# Reading a binder interface on a tyrosine recombinase

## The two chains and the site

The target is a tyrosine-type recombinase/integrase from unclassified Richelia, a family of enzymes that cut and rejoin DNA. The sequence used here may be one domain of it.

Target sequence: MTTKQPLRKPNQDYRSREFLYLSEVNTLIECAESGRKHRIRNSALVLIIFRHGLRATECSNLKWDAVSFDECSIYINRAKNGVSGTHNLEEDEIDKLLLLRSASNSPYIFVGENGEKLSEAAIAKIIKRLGVAASLDFPVHVHQLRHACGYHLARQGKASYLIQSHLGHRNYKNTEIYIHWAGIPRGSINWSEQ

The binder is a minibinder of 94 residues.

Starting binder sequence: MDLESQFQDLFMDYYDAIMAAGGDPEEALRILDYFEKRFKKIHKEIEEEYEAKKAAGDLDEEEEEELEEDYEFAEEEYKEIMAKIEQLREELAQ

Here is the predicted structure of the unmutated complex.
Amino acid sequence: MTTKQPLRKPNQDYRSREFLYLSEVNTLIECAESGRKHRIRNSALVLIIFRHGLRATECSNLKWDAVSFDECSIYINRAKNGVSGTHNLEEDEIDKLLLLRSASNSPYIFVGENGEKLSEAAIAKIIKRLGVAASLDFPVHVHQLRHACGYHLARQGKASYLIQSHLGHRNYKNTEIYIHWAGIPRGSINWSEQ
Amino acid sequence: MDLESQFQDLFMDYYDAIMAAGGDPEEALRILDYFEKRFKKIHKEIEEEYEAKKAAGDLDEEEEEELEEDYEFAEEEYKEIMAKIEQLREELAQ
Repeated sequence: MTTKQPLRKPNQDYRSREFLYLSEVNTLIECAESGRKHRIRNSALVLIIFRHGLRATECSNLKWDAVSFDECSIYINRAKNGVSGTHNLEEDEIDKLLLLRSASNSPYIFVGENGEKLSEAAIAKIIKRLGVAASLDFPVHVHQLRHACGYHLARQGKASYLIQSHLGHRNYKNTEIYIHWAGIPRGSINWSEQ
Repeated sequence: MDLESQFQDLFMDYYDAIMAAGGDPEEALRILDYFEKRFKKIHKEIEEEYEAKKAAGDLDEEEEEELEEDYEFAEEEYKEIMAKIEQLREELAQ
């Protein structure tokens, strides 16, 4: 008899959303791109938080010197004694970052109208407002984007050590929940194809 | 780091901790007690800072409007997390 169960049911609890689905992340990005102000910044903010599993403070402190456009990479300096490391940047991330860089006078990637870095509180407000604009029926918070990263990687069948490394977890127990949430997706084990 | 950002950082820590509890009700209850105290403490500090800025009377109209908007957001966030903690306590009591 197994006693190991997820802490919470994956997203069946309508009172609390643990993570966002990919479609919801994409809707947030689209809403940011359709906004009146800071279209590129806000869409990059959502995308980068999601793809790299960032905490708000890590995002707030992200600097241009962490980015290598030549290597298509970004150094993630993890807060809270997490394990820092270099991540790959995909073409869509590079495109947005290049646009932001071309208009930038700050060492920080994400800045407000006065050129100062966005605080964690400012990031939280931006993300929550995007959730309202996307007509999501729950409040959207940064942690849900970070959790969406872990869930998405687990659904893709990535090895648990790769997920742990990507999220910067020192303790595997912190990665384990994404494996449980994801399960083994139908069709992820091929017996006859490839 | 300002108080509102400290609150958001604690918010992130809470969700990571609850997720890591792995469905263990005893551990979850300890996490709820630990974080509830910390949320209350930071929120009280936010209230005190807000009242001090209001009492100082140094703000122009735009600055005062921004102060009120920031405080209203902080109040909404606090009410949200406190309600979530209470809800989870009730679920764990079953």

The site on the target is rich in positive charge: Arg55, Lys80, Lys125, Lys128, Arg129 and Arg146. Among these lie three histidines (His141, His143, His147), a few small or greasy residues such as Ala121, Ala124, Ile177 and Trp181, and one acid, Glu120, near the edge.

The starting binder meets this surface mainly with its first and third helices. On helix 1, Asp9, Asp13 and Asp16 form salt bridges with the target's Arg55, while Phe11 lies against His141 and His143. On helix 3, Asp70, Glu77 and Glu80 pair with the target's lysines, and Phe73 rests among Ala124, Lys125 and Lys128.

The structures are computer models, and every effect on binding described below comes from a calculated score for the interface, not from an experiment.

## Along the first helix

What happens when two polar side chains on helix 1 lose their polar groups, with Gln8 to Val and Tyr15 to Phe together? Predicted binding is improved, and this mutant becomes the working design. Gln8 touches the target's Ala124; Val8 touches both Ala124 and Glu120. Phe15 keeps the contact with His143 that Tyr15 has, and the binder's unchanged Met12 now also reaches Ala56. A nonpolar Val probably suits the small, nonpolar Ala124, but the two substitutions are not separated.

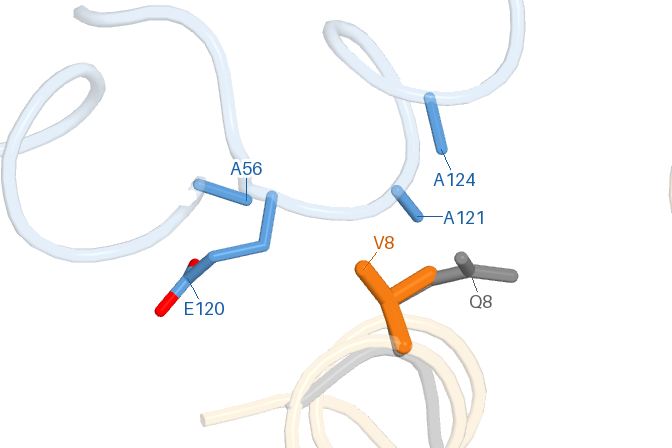
Gln8 to Val near the target's Ala56, Glu120, Ala121 and Ala124, with the old side chain in gray, the new one in orange and the target's residues in blue. These views use one predicted model apiece and draw its polar contacts as dashes; the text goes by what most predictions agree on, which may be fewer bonds.

Next, can the binder take more acid at its edges and less bulk at position 19? The mutant combines Ser5 to Asp, Met19 to Ala and Glu69 to Asp. It is predicted to bind more tightly, and all three substitutions are carried forward. Asp5 keeps Ser5's hydrogen bonds to the backbone of the target's Glu120 and Ala121 and adds contact with Ser119, though its charge sits close to that of Glu120. Ala19 gives up Met19's contacts with His147 and Tyr178, keeping Ile177 and Trp181. Glu69 has no steady partner, whereas Asp69 forms salt bridges with Lys125 and Arg129. That new charge pairing may well help, but the gain belongs to the group.

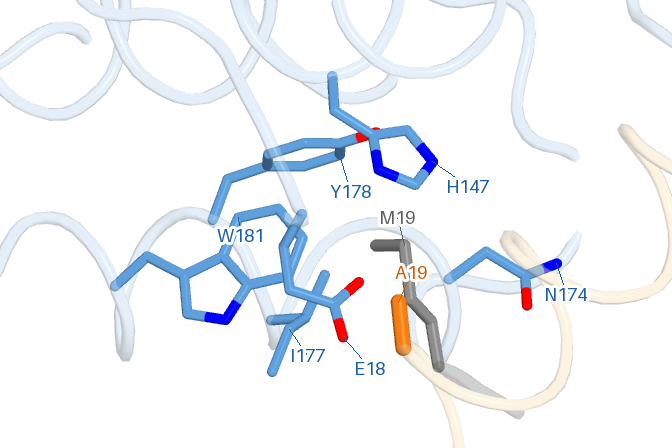
Met19 to Ala beside the target's Glu18, His147, Asn174, Ile177, Tyr178 and Trp181.

If Asp5 sits so near an acid, would a neutral side chain of the same size serve better? This mutant carries Asp5 to Asn, along with Leu88 to Ala on helix 3. Computed binding goes down, so the working design keeps Asp5 and Leu88. Asn5 retains the hydrogen bonds to the backbone of Glu120 and Ala121 and removes the like charge, losing only the contact with Ser119. Position 88 has no steady target contact either way. The contacts do not really account for the drop.

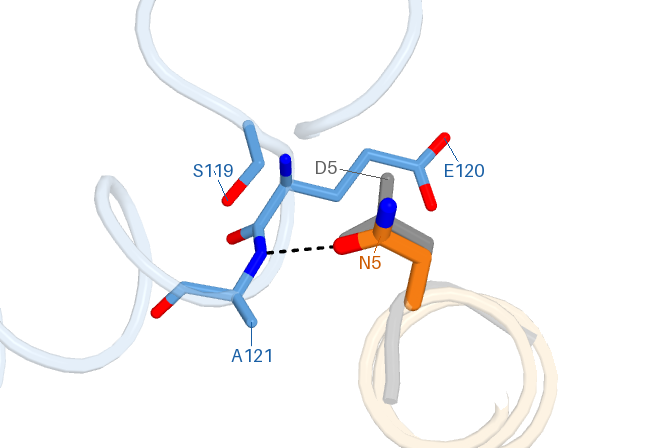
Asp5 to Asn by the target's Ser119, Glu120 and Ala121.

How much does length matter when the charge stays the same? Asp13 to Glu, made alone, tests this. The result is a large predicted loss, and Asp13 stays. Asp13 bridges both Arg55 and Lys80 on the target; Glu13 holds only Lys80. Two contacts elsewhere also go: the hydrogen bond from Asp9's backbone to Arg55, and the salt bridge between the binder's Glu27 and the target's Lys173. Since the charge is unchanged, the longer side chain seems to fit this spot poorly.

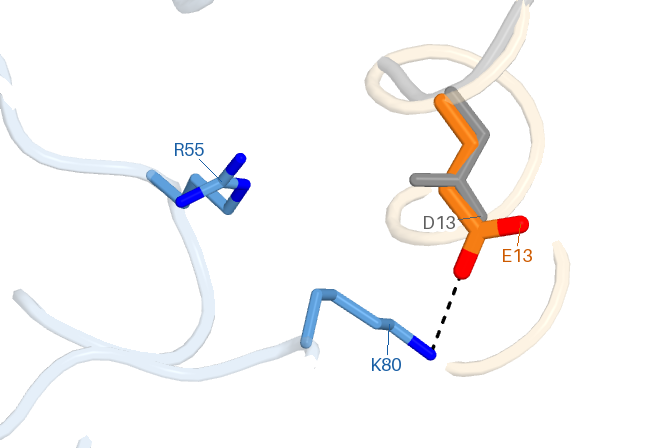
Asp13 to Glu facing the target's Arg55 and Lys80.

## Across the charged surface

What if three acidic positions change at once, with Asp5 to Glu, Asp16 to Gly and Glu80 to Phe? Predicted binding is sharply reduced, and the working design stands. The model settles on no reliable placement for this mutant, so its new contacts cannot be read. What is at stake is clearer: Asp16 has salt bridges with the target's Arg55 and Arg146 and a hydrogen bond to His147, while Glu80 pairs with Lys128 and hydrogen-bonds to His141. Neither Gly nor Phe can replace those charges, a likely part of the problem, but the three effects cannot be told apart.

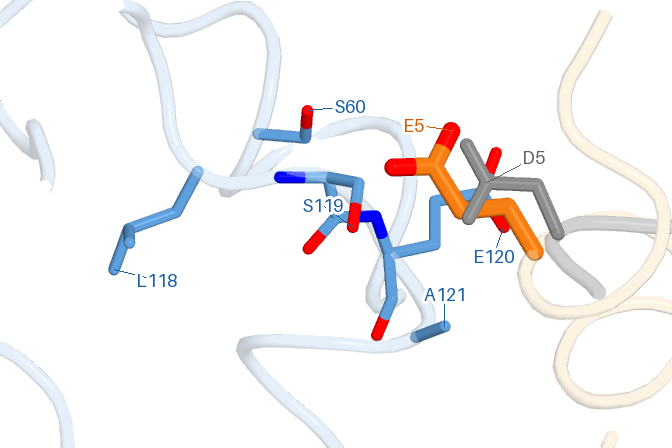
Asp5 to Glu, laid onto the earlier design's pose, near the target's Ser60, Leu118, Ser119, Glu120 and Ala121.

Would a large aromatic ring at position 19 make better use of the nearby Trp181? Here Ala19 to Tyr comes with Glu91 to Gln. The mutant is predicted to bind more weakly, so both substitutions are dropped. Yet Tyr19 touches more of the target than Ala19 does, adding Arg8, Glu18 and His147 to Ile177 and Trp181. Gln91 makes only faint contact with Gln5 and Tyr14, and Glu27 loses its salt bridge with Lys173. The wider contact at position 19 does not bring a better prediction, and the pair leaves the cause open.

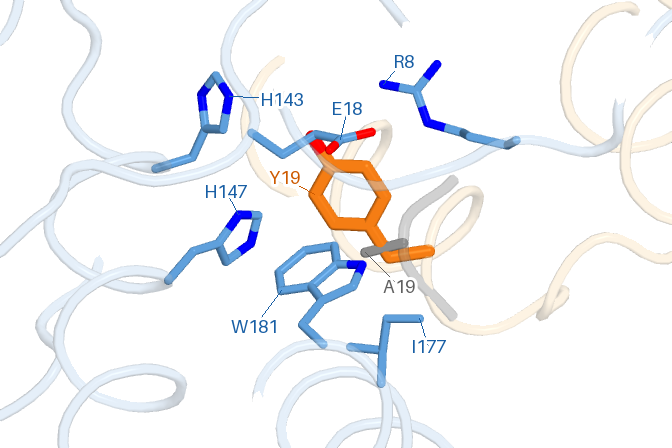
Ala19 to Tyr among the target's Arg8, Glu18, His143, His147, Ile177 and Trp181.

Near the start of helix 1, does Glu4 earn its charge, or would Glu4 to Leu do as well? Predicted binding is essentially unchanged, and the working design keeps Glu4. Leu4 settles against the target's Ala121, which Glu4 only grazes. On helix 3, Glu76 picks up a salt bridge with Lys128 while Glu80 loses its own. These shifts may roughly cancel.

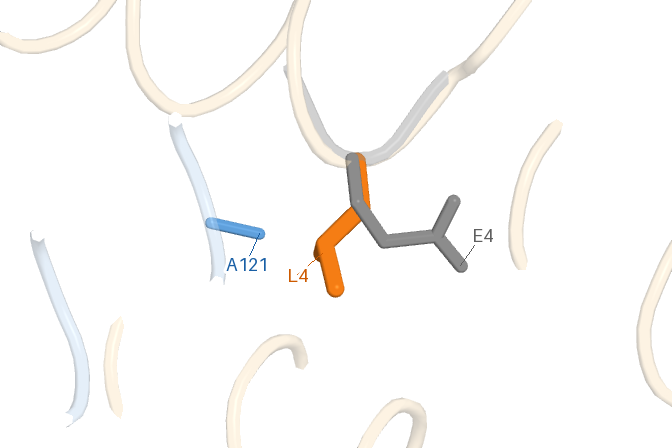
Glu4 to Leu next to the target's Ala121.

Now consider Phe11 to Met, Asp69 to Met and Glu77 to Arg in one mutant: can the interface absorb all three? Computed binding goes down by a wide margin, and none is kept. Again no dependable pose emerges. In the working design, Phe11 lies on His141 and His143, Asp69 bridges Lys125 and Arg129, and Glu77 pairs with Lys128 and hydrogen-bonds to His141. Arg77 would bring positive charge toward an already positive surface, a plausible source of trouble, though not one isolated here.

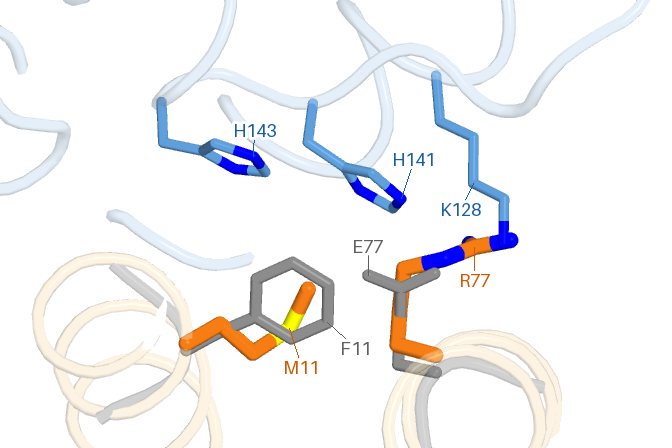
Glu77 to Arg and Phe11 to Met, laid onto the earlier design's pose, with the target's Lys128, His141 and His143.

Can Asp70 be lengthened while a more distant acid is removed? The mutant joins Asp70 to Glu with Glu27 to Met on helix 2. There is a large predicted loss, and the working design is unchanged. Glu27's salt bridge with Lys173 disappears, as uncharged Met must let it. Asp70's salt bridge with Lys125 shrinks to a glancing touch from Glu70. Two charge pairings are therefore lost together, which probably matters, but their shares are unknown.

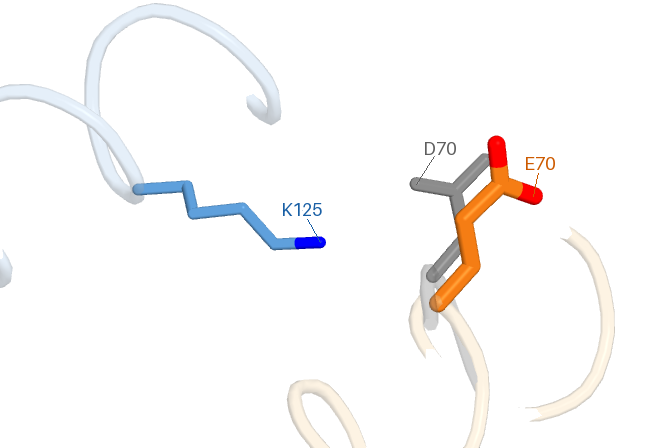
Asp70 to Glu at the target's Lys125.

What does position 16 do by itself? Asp16 to Val is the only substitution this time. It is predicted to diminish binding greatly, and Asp16 remains. The model finds no trustworthy pose for the mutant. Val carries no charge, so it cannot supply Asp16's salt bridges with Arg55 and Arg146 or its hydrogen bond to His147; losing them is the likeliest reason.

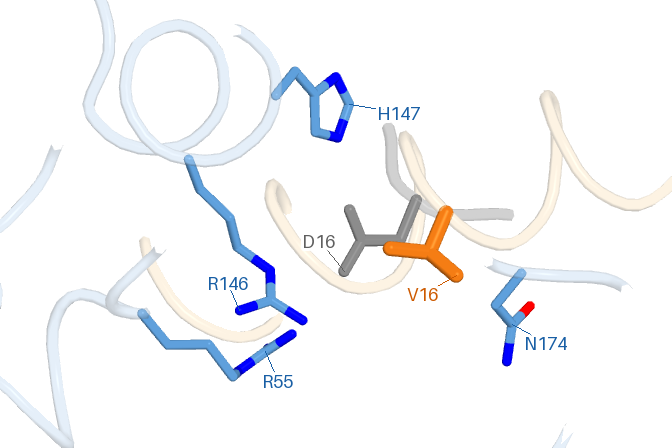
Asp16 to Val, laid onto the earlier design's pose, with the target's Arg55, Arg146, His147 and Asn174.

## Position 12 and its surroundings

Met12 lies against the target's Arg55, Ala56, Val142 and His143. Is a greasy side chain the best choice there, or does Met12 to Glu offer something else? The single substitution is predicted to boost binding, and Glu12 joins the working design. It still touches Arg55 and Val142, and it adds salt bridges with Arg55 and Arg146 plus a hydrogen bond to the backbone of Ala56. Some contacts vanish elsewhere, including Glu77's hydrogen bond to His141. An acid between two arginines is a sensible match, and it appears to outweigh those losses.

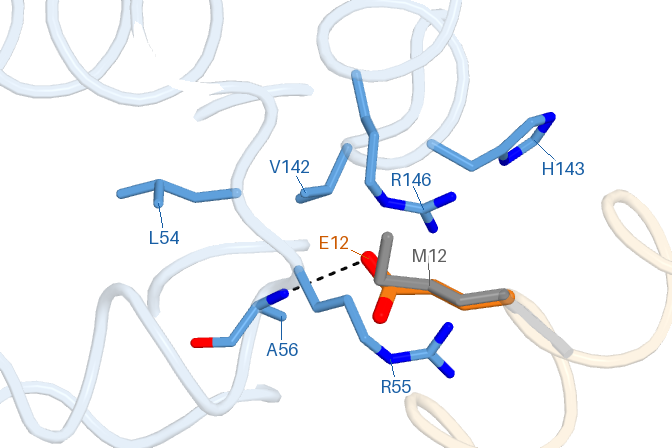
Met12 to Glu with the target's Leu54, Arg55, Ala56, Val142, His143 and Arg146.

Could helix 3 swap its charged and aromatic roles? This mutant has Asp70 to Leu and Phe73 to Asp, with Met1 to Glu at the chain's start. Predicted binding is heavily reduced, and the working design holds. Leu70 has no steady contact where Asp70 bridges Lys125. Asp73 takes up a salt bridge with that lysine but gives up Phe73's broad contact with Ala124, Lys125 and Lys128. Asp69 also loses both its salt bridges. One new charge pair seems a poor exchange for all this, although the three substitutions remain entangled.

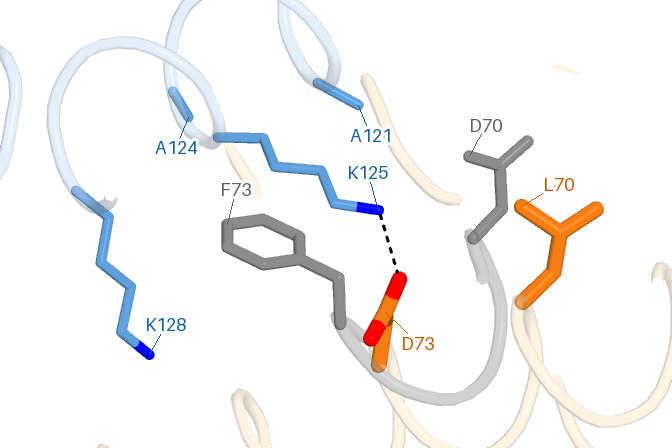
Phe73 to Asp and Asp70 to Leu by the target's Ala121, Ala124, Lys125 and Lys128.

What if positive or neutral side chains replace small and acidic ones, through Ala19 to Arg, Asp69 to Arg and Glu80 to Thr? The mutant is predicted to bind far more weakly, so all three are set aside. Arg19 gains hydrogen bonds to His147, Tyr178 and the backbone of Asn174. Against that, Arg69 sits near the target's Arg129 with like charge, and Thr80 has no steady contact in place of Glu80's links to Lys128 and His141. Lost charge pairing on helix 3 probably outweighs the new bonds at position 19.

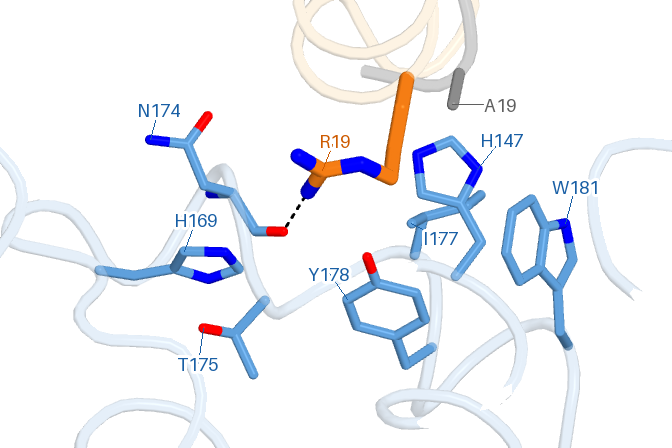
Ala19 to Arg among the target's His147, His169, Asn174, Thr175, Ile177, Tyr178 and Trp181.

Do bulkier side chains fare differently when Asp16 to Tyr, Ala19 to Leu and Glu76 to Tyr are combined? Computed binding goes down steeply, and the working design stays. With no reliable pose, the new contacts are unknown. Tyr16 lacks the charge that pairs Asp16 with Arg55 and Arg146, which may explain much of the fall, but the contributions of Leu19 and Tyr76 are hidden.

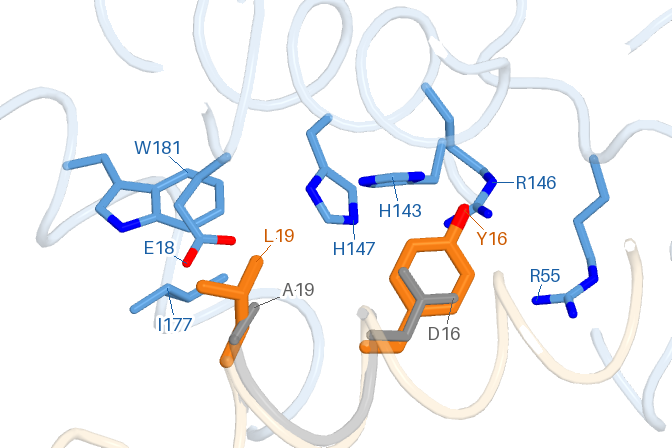
Asp16 to Tyr and Ala19 to Leu, laid onto the earlier design's pose, with the target's Glu18, Arg55, His143, Arg146, His147, Ile177 and Trp181.

Finally, can Trp at position 19 make up for changes elsewhere? The mutant has Ala19 to Trp, Phe11 to Leu and Asp69 to Leu. Predicted binding is reduced, and none is adopted. Trp19 spreads over Glu18, His147, Ile177, Tyr178 and Trp181, but the binder shifts in the model. Leu11 loses Phe11's contact with His141 and His143, and Leu69 loses the salt bridges with Lys125 and Arg129. Those losses plausibly outweigh the larger contact at position 19.

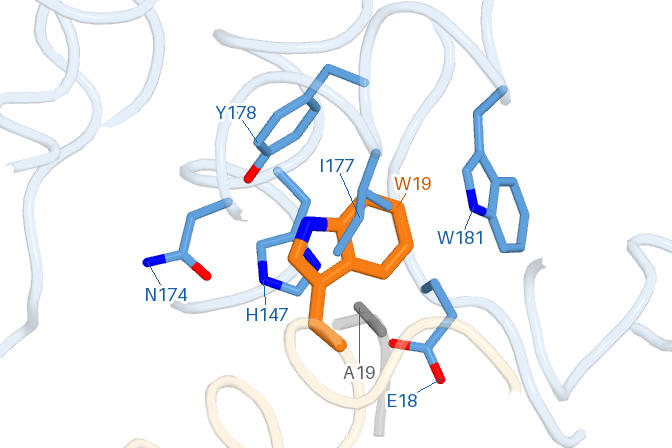
Ala19 to Trp near the target's Glu18, His147, Asn174, Ile177, Tyr178 and Trp181.

## The final design

The best design overall is the working design that gained Glu12. It differs from the start at six positions, with Asp5, Val8, Glu12, Phe15, Ala19 and Asp69, and its predicted binding is far better than the starting binder's.

Final binder sequence: MDLEDQFVDLFEDYFDAIAAAGGDPEEALRILDYFEKRFKKIHKEIEEEYEAKKAAGDLDEEEEEELEDDYEFAEEEYKEIMAKIEQLREELAQ

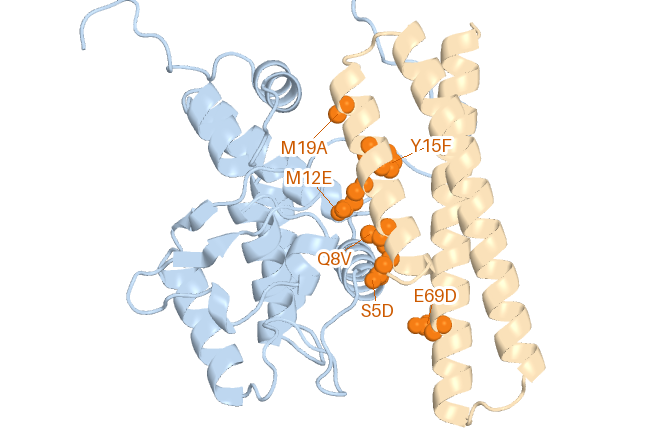
The whole final complex, with the target in pale blue, the binder in pale orange and the side chains that differ from the start as orange spheres.

## What this target wants from a binder

Above all, the predictions favor acids placed to meet the target's positive residues. On helix 1, the clearest evidence comes from single substitutions: Asp at 13 rather than Glu, Asp at 16 rather than Val, and Glu at 12 rather than Met. Acid length matters, and the best length depends on the position.

On helix 3, the predictions favor keeping Asp69, Asp70, Glu77 and Glu80 facing the lysines, Arg129 and His141. Replacements there accompany losses, but always alongside other substitutions, so the case is good rather than proven. Uncharged or positive side chains look risky.

Aromatic side chains appear to suit two places: Phe11 against the histidines and Phe73 beside Ala124 and the lysines. Val8 fits near Ala121 and Ala124, though its gain is shared with Phe15. Asp5 is favored despite its closeness to Glu120, for reasons the contacts leave unclear. Position 4 tolerates either Glu or Leu.

At position 19, small Ala is the safest choice. Tyr, Arg, Leu and Trp all appear in weaker predicted mutants, never alone, so bulk there is doubtful rather than excluded. More contact is not, by itself, a sign of better predicted binding.